Q: The target is the S4 RNA-binding domain of tyrosine--tRNA ligase from Nitrobacter winogradskyi: AGVLALFVKAGLVASNGEARRQIKGGGLRVNDVAVADDKMVLTPDHLTPEGVIKLSMGKKRHVLLRPA

The starting binder is an antibody Fv: VH: EVQLEESGPELVRPGTSVKISCKASGYTFTDYMIGWVKQRPGHGFEWIGDIIIGLGFVTNNEKFRGKAILTADTSSSTAYMQLSSLTSEDSAVYFCARRDTDTGALDYWGQGTSVTVSS VL: DIVLTQAAFSNPVTLGASASISCRSSKSLSDDDSPPRLYWYLQKPGQSPQLLIYQASNRYSGAPDRFSGSGSGTDFTLRISRVEAEDVGVYYCAQGNEFPVTFGGGTKLEIK

Computed backbone of the complex, before any changes:
Amino acid sequence: AGVLALFVKAGLVASNGEARRQIKGGGLRVNDVAVADDKMVLTPDHLTPEGVIKLSMGKKRHVLLRPA
Amino acid sequence: EVQLEESGPELVRPGTSVKISCKASGYTFTDYMIGWVKQRPGHGFEWIGDIIIGLGFVTNNEKFRGKAILTADTSSSTAYMQLSSLTSEDSAVYFCARRDTDTGALDYWGQGTSVTVSS
Amino acid sequence: DIVLTQAAFSNPVTLGASASISCRSSKSLSDDDSPPRLYWYLQKPGQSPQLLIYQASNRYSGAPDRFSGSGSGTDFTLRISRVEAEDVGVYYCAQGNEFPVTFGGGTKLEIK
């Protein structure tokens, strides 16, 4: 899944535009690594050993996603 | 008109499992999350988790990880929650609700499913 | 986890008067970049909850215009002007600033 859609659908940002602005400011992280490319695609290789993908918006908002 | 219709009440024995359904209508199912909330009389509400319908991910309250498994079937516009290893602590009313991803609000709620776990 | 504290009962009000219900957060919900993710729900007797206020101060379009929300930081208030008999029920605040999502314990509206 594309990184913009994932952050929007997870409720961490309101729109793709907000997601892009946050990426430019270093505000979005996947598994604690800042997202640099708004075309990043998440794959099964992004799952941690615990079976999750951690999304962060800023310092305080984090969500752990598991495959359904 | 947006509606969420939950499955009917359950009377079950300890140690068993139950699966609650939540059928959505009146909107594009894949555009919203479905959240699940537990209400016990006198104990208020506890958030269980959300399922992100269009992308196939869930986010859980860690308190309920392992207890509640959230799934969905997009072809029938139905979300499900399976509760396992039931104990008396699981006796409650369980609500599904649609979460607006822009606001984060639970804007439409199902009617609630009563689960009673008795020995 | 963020704890939201509400008194179990409102100050009693007469029909037509105004009421206020408070919600206090154990941690500030203020954020430089977005509104507080603080919500108000009403559960009328025998019914499912219904959304009244989102993001602290925005009235949900399905809620009567006599409901308003205010507050920031740790202190939030739901105000009901011209209380009607149909407003009887339990009012819950909830927050989405941090996971897990949490709810206040609920405040029952009392009418004299």
């Amino acid at each position: 899944a594309g990184v913009l859609a994932l952050f929007v659908k997870a409720g961490l940002v309101a729109s793709n535009g907000e997601a892009r602005r946050q990426i430019k400011g270093g505000g979005l992280r996947v598994n604690d690594v800042a997202v640099a490319d708004d075309k990043m695609v998440l794959t099964p290789d992004h799952l941690t050993p615990e079976g999750v993908i951690k999304l962060s918006m800023g310092k305080k908002r984090h969500v752990l996603l598991r495959p359904a | 008109e947006v509606q969420l219709e939950e499955s009917g009440p359950e009377l079950v024995r300890p140690g068993t499992s139950v699966k609650i359904s939540c059928k959505a209508s009146g909107y594009t199912f894949t555009d919203y999350m479905i959240g699940w909330v537990k209400q016990r009389p006198g104990h208020g509400f506890e958030w269980i988790g959300d399922i992100i319908i269009g992308l196939g991910f869930v986010t859980n309250n860690e308190k309920f990880r392992g207890k509640a498994i959230l799934t969905a079937d997009t072809s029938s516009s139905t979300a499900y929650m399976q509760l396992s290893s039931l104990t008396s602590e699981d006796s409650a009313v369980y609500f599904c609700a649609r979460r607006d991803t822009d606001t984060g609000a639970l804007d439409y709620w199902g009617q609630g499913t009563s689960v009673t776990v008795s020995s | 986890d963020i704890v939201l504290t509400q008194a179990a009962f409102s100050n009693p009000v007469t029909l037509g008067a105004s009421a206020s219900i408070s919600c206090r957060s154990s941690k500030s919900l203020s954020d430089d970049d977005s509104p507080p993710r603080l919500y108000w729900y009403l559960q009328k007797p025998g019914q499912s909850p219904q959304l009244l206020i989102y993001q602290a101060s925005n009235r949900y379009s399905g809620a009567p215009d006599r409901f308003s929300g205010s507050g920031s930081g740790t202190d939030f208030t739901l105000r009901i002007s011209r209380v009607e008999a149909e407003d009887v029920g339990v009012y819950y605040c909830a927050q989405g600033n941090e996971f897990p999502v949490t709810f206040g314990g609920g405040t029952k509206l009392e009418i004299k």

Where do they meet?

A: Heavy CDR-H2 lies across the target's helix residues Leu6, Lys9 and Ala10, strand residues Ile53 and Val63 to Pro67, and terminal Ala68. Heavy CDR-H1 reaches Lys9, while the light chain meets Arg61 and Val63. Numbering is sequential along each chain, and residues not marked heavy or light are the target's. Nothing here is measured: every structure and binding effect is a model's prediction. Each variant is compared with the best design so far, the parent sequence.

Q: How would binding shift if the binder took on heavy Phe57 to Val?

A: It is predicted to weaken sharply. Heavy Phe57, in CDR-H2, rests against Leu6, Ile53, Leu65, Arg66 and Pro67. With valine, no reliable bound arrangement emerges, probably because it is too short to cover this largely hydrophobic patch. The parent sequence stays.

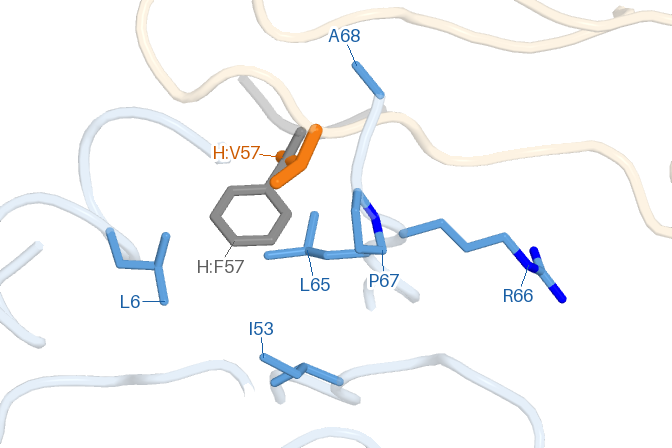
Heavy Phe57 to Val, with the old side chain gray, the new one orange, and target residues including Leu6, Ile53 and Leu65 blue. Dashes in these pictures mark polar contacts in a single prediction; the text goes by what most predictions agree on, which may be fewer bonds.

Q: True or false: heavy Phe57 to Tyr, heavy Val58 to Trp and light Asp31 to Phe would together boost affinity.

A: True; predicted affinity goes up. Heavy Tyr57 covers much the same patch, apart from Arg66. Heavy Trp58 keeps valine's backbone hydrogen bond with Arg66 and its packing against Arg66 and Ala68, and adds a hydrogen bond to the Pro67 backbone. In CDR-L1, light Phe31 grazes Arg61, where aspartate had no lasting contact. No single swap can take the credit, and all three enter the parent sequence.

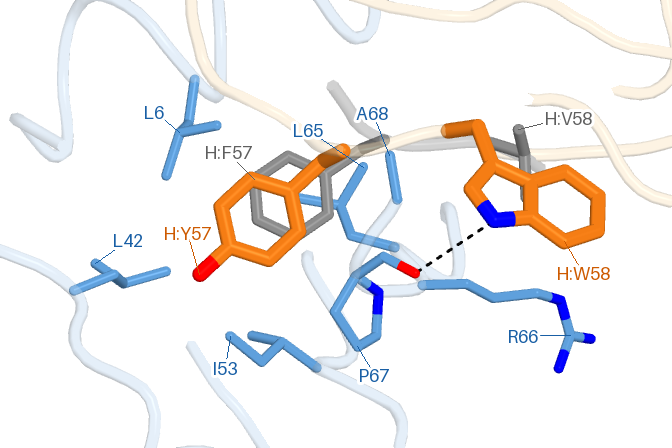
Heavy Phe57 to Tyr and heavy Val58 to Trp, with Leu6, Ile53 and Leu65 to Ala68.

Q: What is your best estimate: does heavy Thr59 to Ile strengthen, weaken or preserve binding?

A: Strengthens, by this estimate. Heavy Thr59, in CDR-H2, touches Val63 and hydrogen-bonds to the Leu64 backbone. Isoleucine gives up that bond but nestles among Ala10, Val63 and Leu65, and heavy Asn60 now reaches Arg66. Filling this nonpolar spot seems worth more than the bond. The swap is kept.

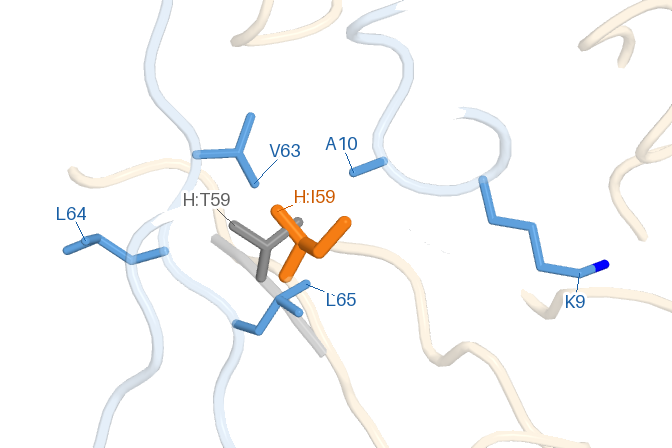
Heavy Thr59 to Ile, with Ala10, Val63, Leu64 and Leu65.

Q: How would binding respond to heavy Met33 to Lys?

A: It would probably strengthen. Heavy Met33, in CDR-H1, simply leans on Lys9, whereas lysine hydrogen-bonds to that residue's backbone. Its amine may suit a carbonyl exposed near the helix end, despite the target's own positive charge there. Heavy Ile52 also regains contact with Ala10. The swap is carried forward.

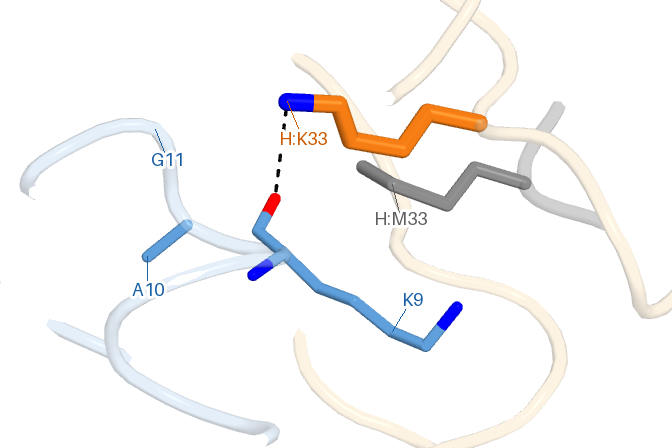
Heavy Met33 to Lys, with Lys9, Ala10 and Gly11.

Q: True or false: combining heavy Leu55 to Met, light Phe31 to Tyr and light Phe99 to Lys would raise affinity.

A: False; predicted affinity goes down. Heavy Met55, in CDR-H2, adds Ala5 to leucine's contacts with Leu6 and Lys9, and light Tyr31 still meets Arg61. Light Lys99, in CDR-L3, keeps Val63 but loses Leu12. Elsewhere, heavy Ile51 leaves Ala68 and heavy Ile52 leaves Ala10. A charge beside nonpolar Val63 may be costly, but the swaps cannot be judged separately. None is kept.

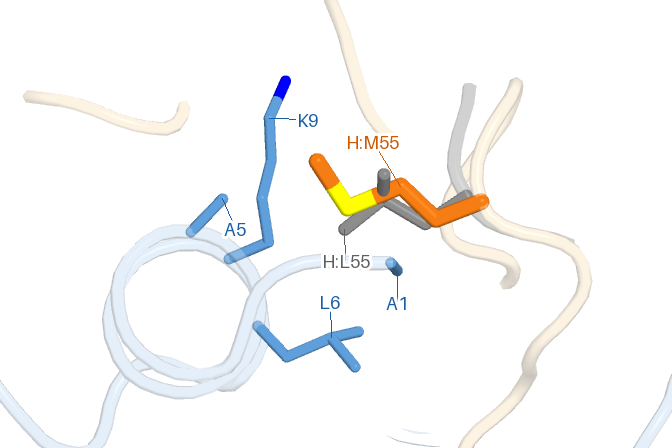
Heavy Leu55 to Met, with Ala1, Ala5, Leu6 and Lys9.

Q: Would you estimate that heavy Ile51 to Val strengthens, weakens or preserves binding?

A: Weakens, by this estimate. Heavy Ile51, in CDR-H2, touches Ala68, and valine makes no lasting target contact. Being one carbon smaller, it apparently falls short. Isoleucine stays.

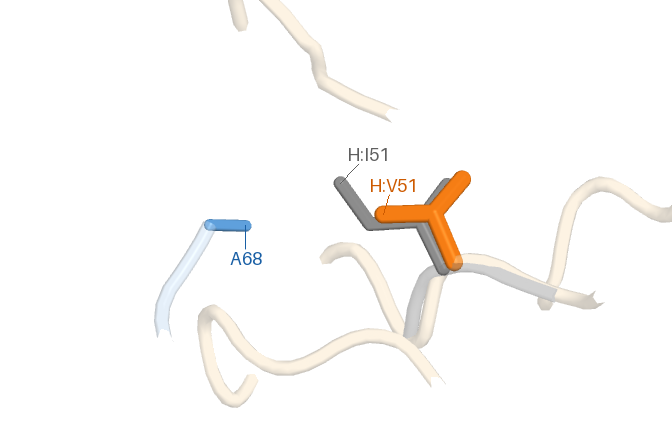
Heavy Ile51 to Val, with Ala68.

Q: How would binding shift with heavy Gly56 to Thr?

A: It would likely weaken a great deal. The backbone hydrogen bond between this CDR-H2 position and Ala68 survives, though heavy Ile51 loses touch with Ala68. That hardly explains so large a drop. The loop may need a backbone shape that glycine adopts easily and branched threonine resists. Glycine stays.

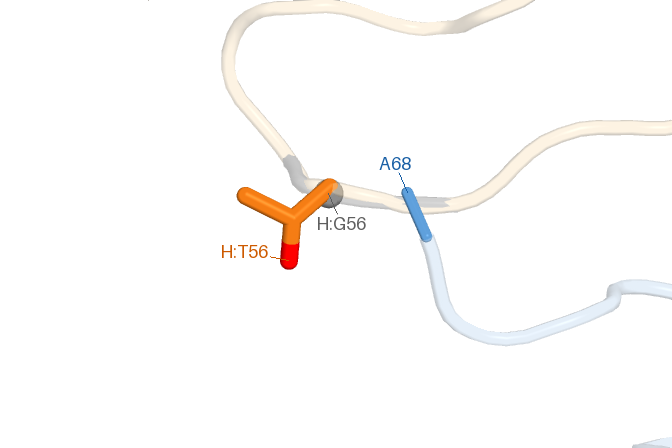
Heavy Gly56 to Thr, with Ala68.

Q: True or false: heavy Asp31 to Gly would boost affinity.

A: False; predicted affinity stays about level. Heavy Asp31, in CDR-H1, forms a salt bridge with Lys9 in the starting design but only brushes it in the parent sequence. Glycine has no lasting contact, so there seems little to lose. The swap is not adopted.

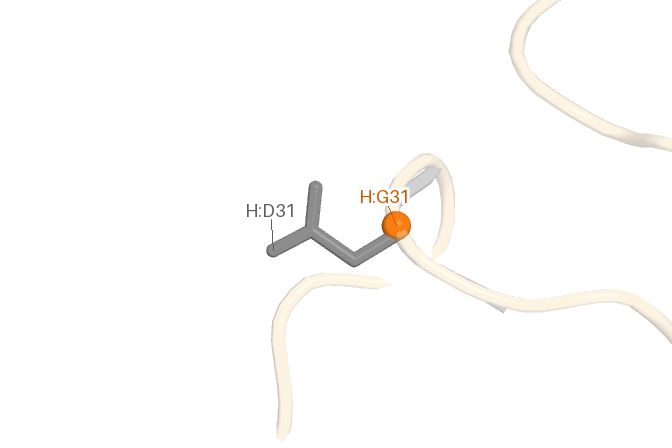
Heavy Asp31 to Gly, with no target residue near enough to draw.

Q: What is your estimate for heavy Tyr57 to Val: stronger, weaker or unchanged?

A: Weaker, by this estimate. Valine does settle against Leu65 and Arg66 this time, but tyrosine's contacts with Leu6, Ile53 and Pro67 vanish, as does that of heavy Ile51 with Ala68. Hydrophobic character without a ring's reach appears insufficient. Tyrosine stays.

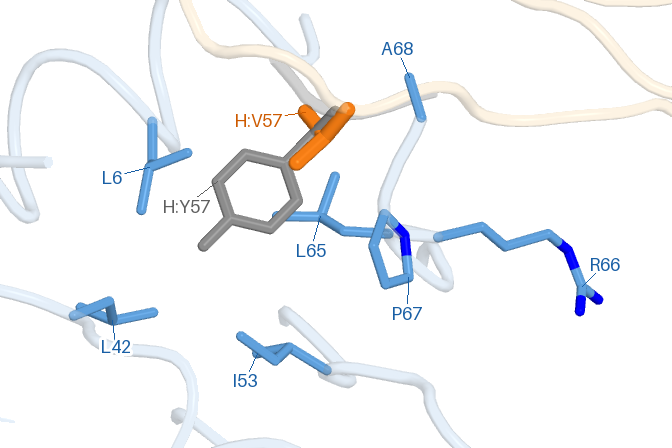
Heavy Tyr57 to Val, with Leu6, Ile53, Leu65, Arg66 and Pro67.

Q: How would binding change if the binder took on light Phe99 to Val?

A: It would probably strengthen. Light Phe99 touches Leu12 and Val63, while valine keeps only Val63, and heavy Ile52 loses Ala10. These losses do not explain a gain, though a compact nonpolar group may fit more comfortably. The swap joins the parent sequence.

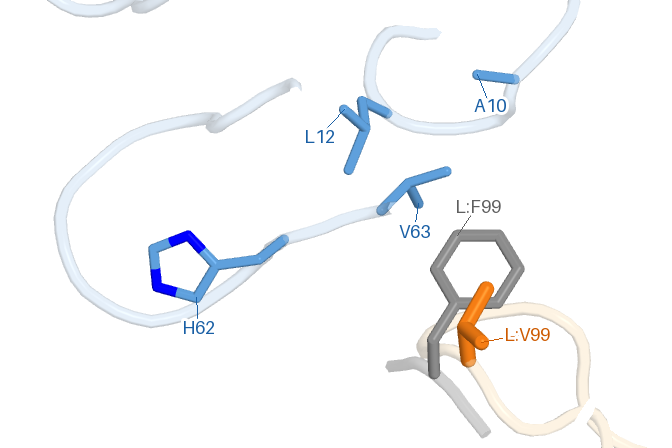
Light Phe99 to Val, with Ala10, Leu12, His62 and Val63.

Q: True or false: heavy Ile51 to Val would boost affinity in this updated parent sequence.

A: False; predicted affinity goes down again. The shorter side chain once more loses Ala68, which supports the idea that isoleucine's reach matters. The swap is set aside.

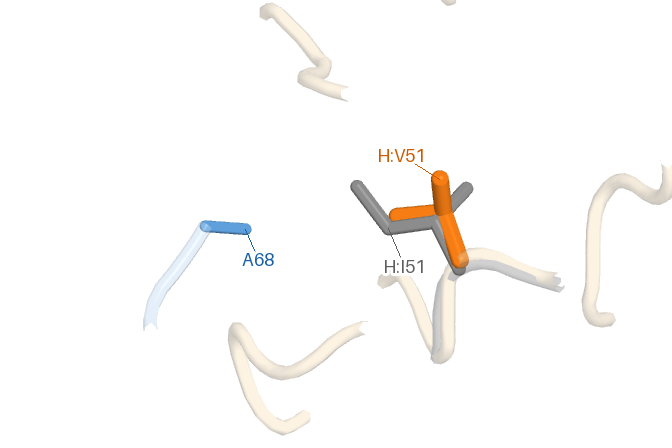
Heavy Ile51 to Val, beside Ala68.

Q: By your best estimate, does light Glu98 to Asp strengthen, weaken or preserve binding?

A: Roughly preserves it, by this estimate. Either acid at this CDR-L3 position only skims Arg61, so side-chain length probably matters little. Light Asn97 gains a backbone hydrogen bond to Arg61, without evident benefit. Glutamate stays.

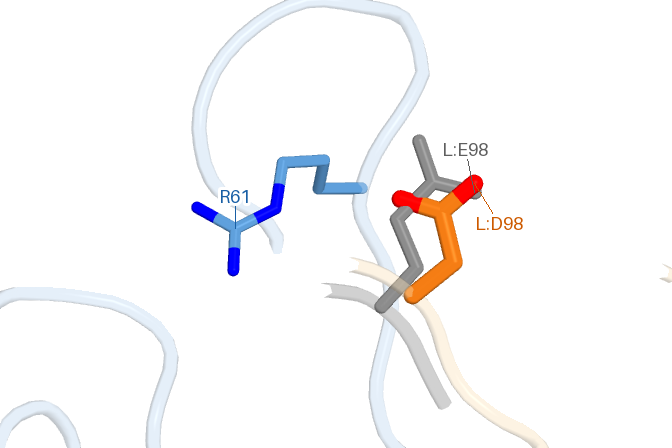
Light Glu98 to Asp, with Arg61.

Q: How would binding shift with heavy Tyr57 to Ser?

A: It would likely weaken severely. Tyrosine spans Leu6, Ile53 and Leu65 to Pro67, whereas serine leaves the model with no dependable placement for the binder. A hydroxyl without the ring presumably cannot cover that hydrophobic surface. The parent sequence stands.

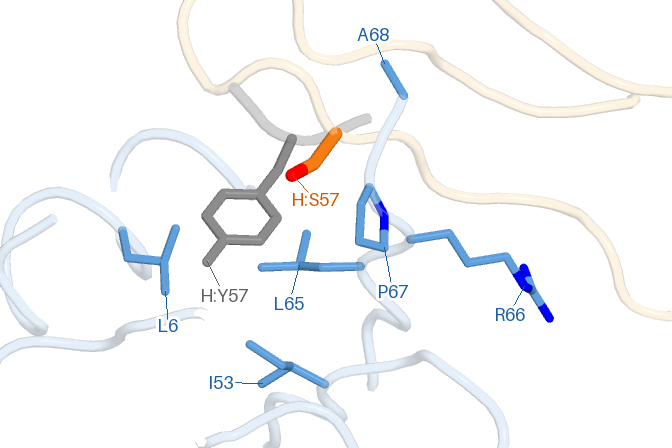
Heavy Tyr57 to Ser, with Leu6, Ile53, Leu65, Arg66 and Pro67.

Q: True or false: heavy Ile59 to Arg would increase affinity.

A: False; predicted affinity falls steeply. Arginine keeps Val63 and hydrogen-bonds to the Ala10 backbone, but loses isoleucine's packing against Ala10 and Leu65, while heavy Asn60 leaves Arg66. As with threonine, a hydrogen bond seems a poor substitute for nonpolar fit, and burying a charge probably adds to the cost. Isoleucine stays.

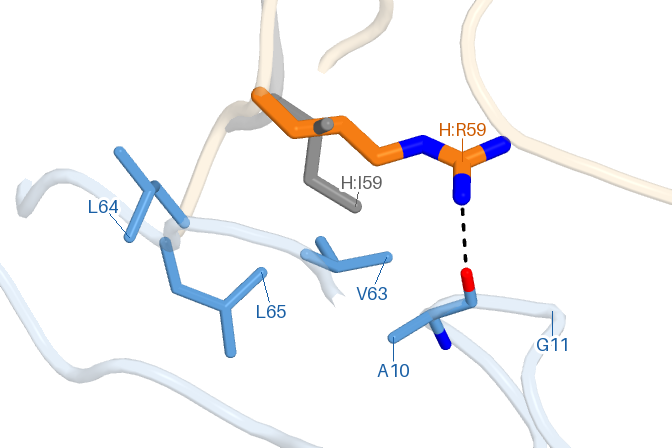
Heavy Ile59 to Arg, with Ala10, Val63 and Leu65.

Q: Could you estimate whether light Arg37 to Thr strengthens, weakens or preserves binding?

A: Weakens it greatly, by this estimate. Light Arg37, in CDR-L1, starts out near the like-charged Arg61, but in the parent sequence it lies against Gly11 and hydrogen-bonds to its backbone. Threonine makes no lasting contact, and light Phe31 also loses Val13 and Arg61. The long arginine may therefore steady the whole loop against the target. It stays.

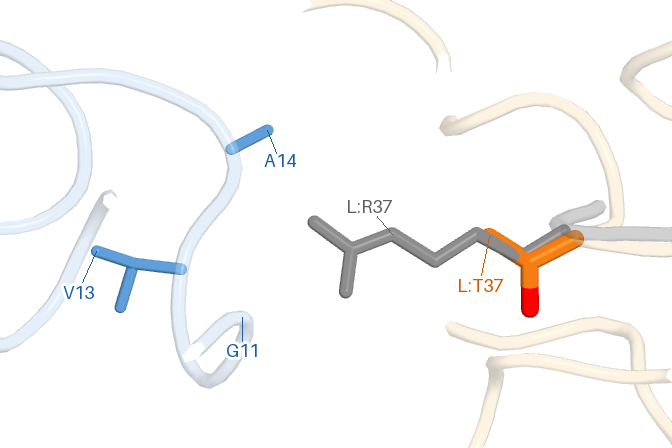
Light Arg37 to Thr, with Gly11, Val13 and Ala14.

Q: What would heavy Thr101 to Trp do to binding?

A: It would probably not shift much. Heavy Thr101, in CDR-H3, just grazes Lys9, while tryptophan lies against Val8 and Lys9. The extra contact brings no clear return, perhaps because it sits at the rim of the site. Threonine stays.

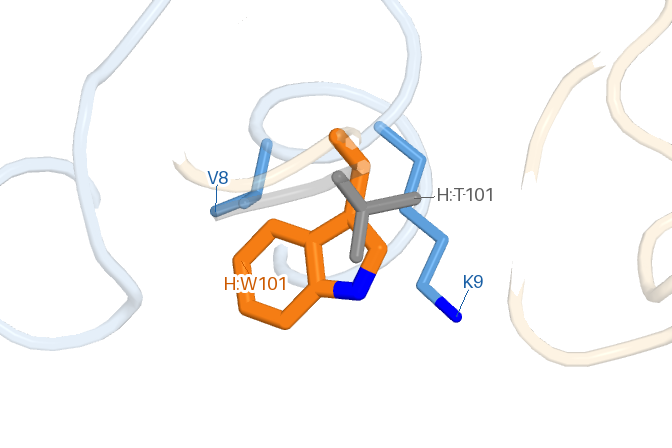
Heavy Thr101 to Trp, with Val8 and Lys9.

Q: True or false: heavy Tyr57 to Trp would boost affinity.

A: False; predicted affinity goes down. Tryptophan keeps tyrosine's contacts and adds Leu47, and heavy Leu55 gains Ala1. The contacts do not account for the decline, though the larger ring system may fit with some strain. Tyrosine stays.

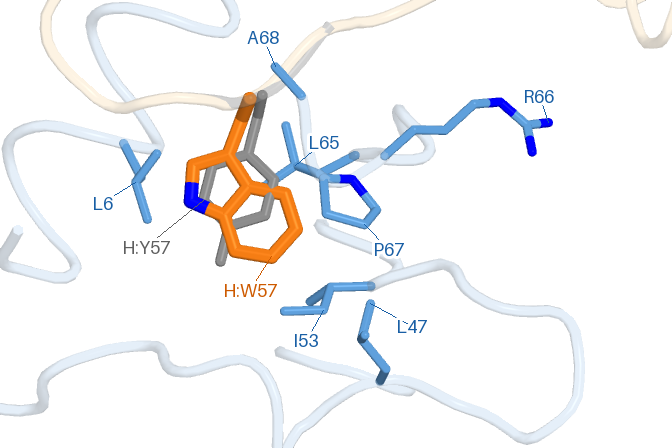
Heavy Tyr57 to Trp, with Leu6, Leu47, Ile53, Leu65 and Pro67.

Q: Which design comes out best overall?

A: The one carrying heavy Lys33, Tyr57, Trp58 and Ile59 with light Phe31 and Val99. It is predicted to bind far better than the start, and its interface is modelled with confidence.

Its sequence is: VH: EVQLEESGPELVRPGTSVKISCKASGYTFTDYKIGWVKQRPGHGFEWIGDIIIGLGYWINNEKFRGKAILTADTSSSTAYMQLSSLTSEDSAVYFCARRDTDTGALDYWGQGTSVTVSS VL: DIVLTQAAFSNPVTLGASASISCRSSKSLSFDDSPPRLYWYLQKPGQSPQLLIYQASNRYSGAPDRFSGSGSGTDFTLRISRVEAEDVGVYYCAQGNEVPVTFGGGTKLEIK

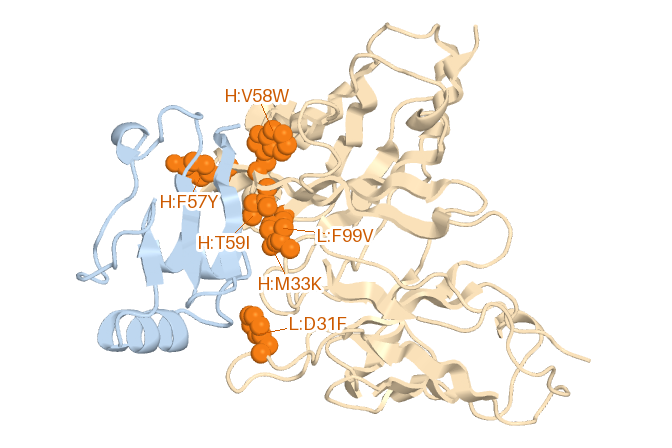
The final complex, with the target pale blue, the binder pale orange, and side chains that differ from the start as orange spheres.

Q: What does this target want from a binder?

A: The predictions favor an interface centered on heavy CDR-H2. Heavy position 57 wants a single aromatic ring, tyrosine or phenylalanine, over Leu6, Ile53, Leu65 and Pro67. Heavy position 59 wants a nonpolar side chain like isoleucine among Ala10, Val63 and Leu65. Heavy Ile51 and Gly56 are best retained beside Ala68, while heavy Trp58 pairs its backbone with Arg66.

Around that core, the predictions favor long donors reaching the target's backbone, heavy Lys33 to Lys9 and light Arg37 to Gly11, and a compact light Val99 against Val63. Light Phe31 ends up against Leu12, Val13, Ala14 and Arg61, though its individual benefit, like that of heavy Trp58, is never isolated.

The predictions argue against small side chains or tryptophan at heavy 57, arginine at heavy 59, threonine at heavy 56, and shortening heavy Ile51 or light Arg37. The swaps tried at heavy 31, heavy 101 and light 98 matter little, and added contact alone does not ensure better predicted binding.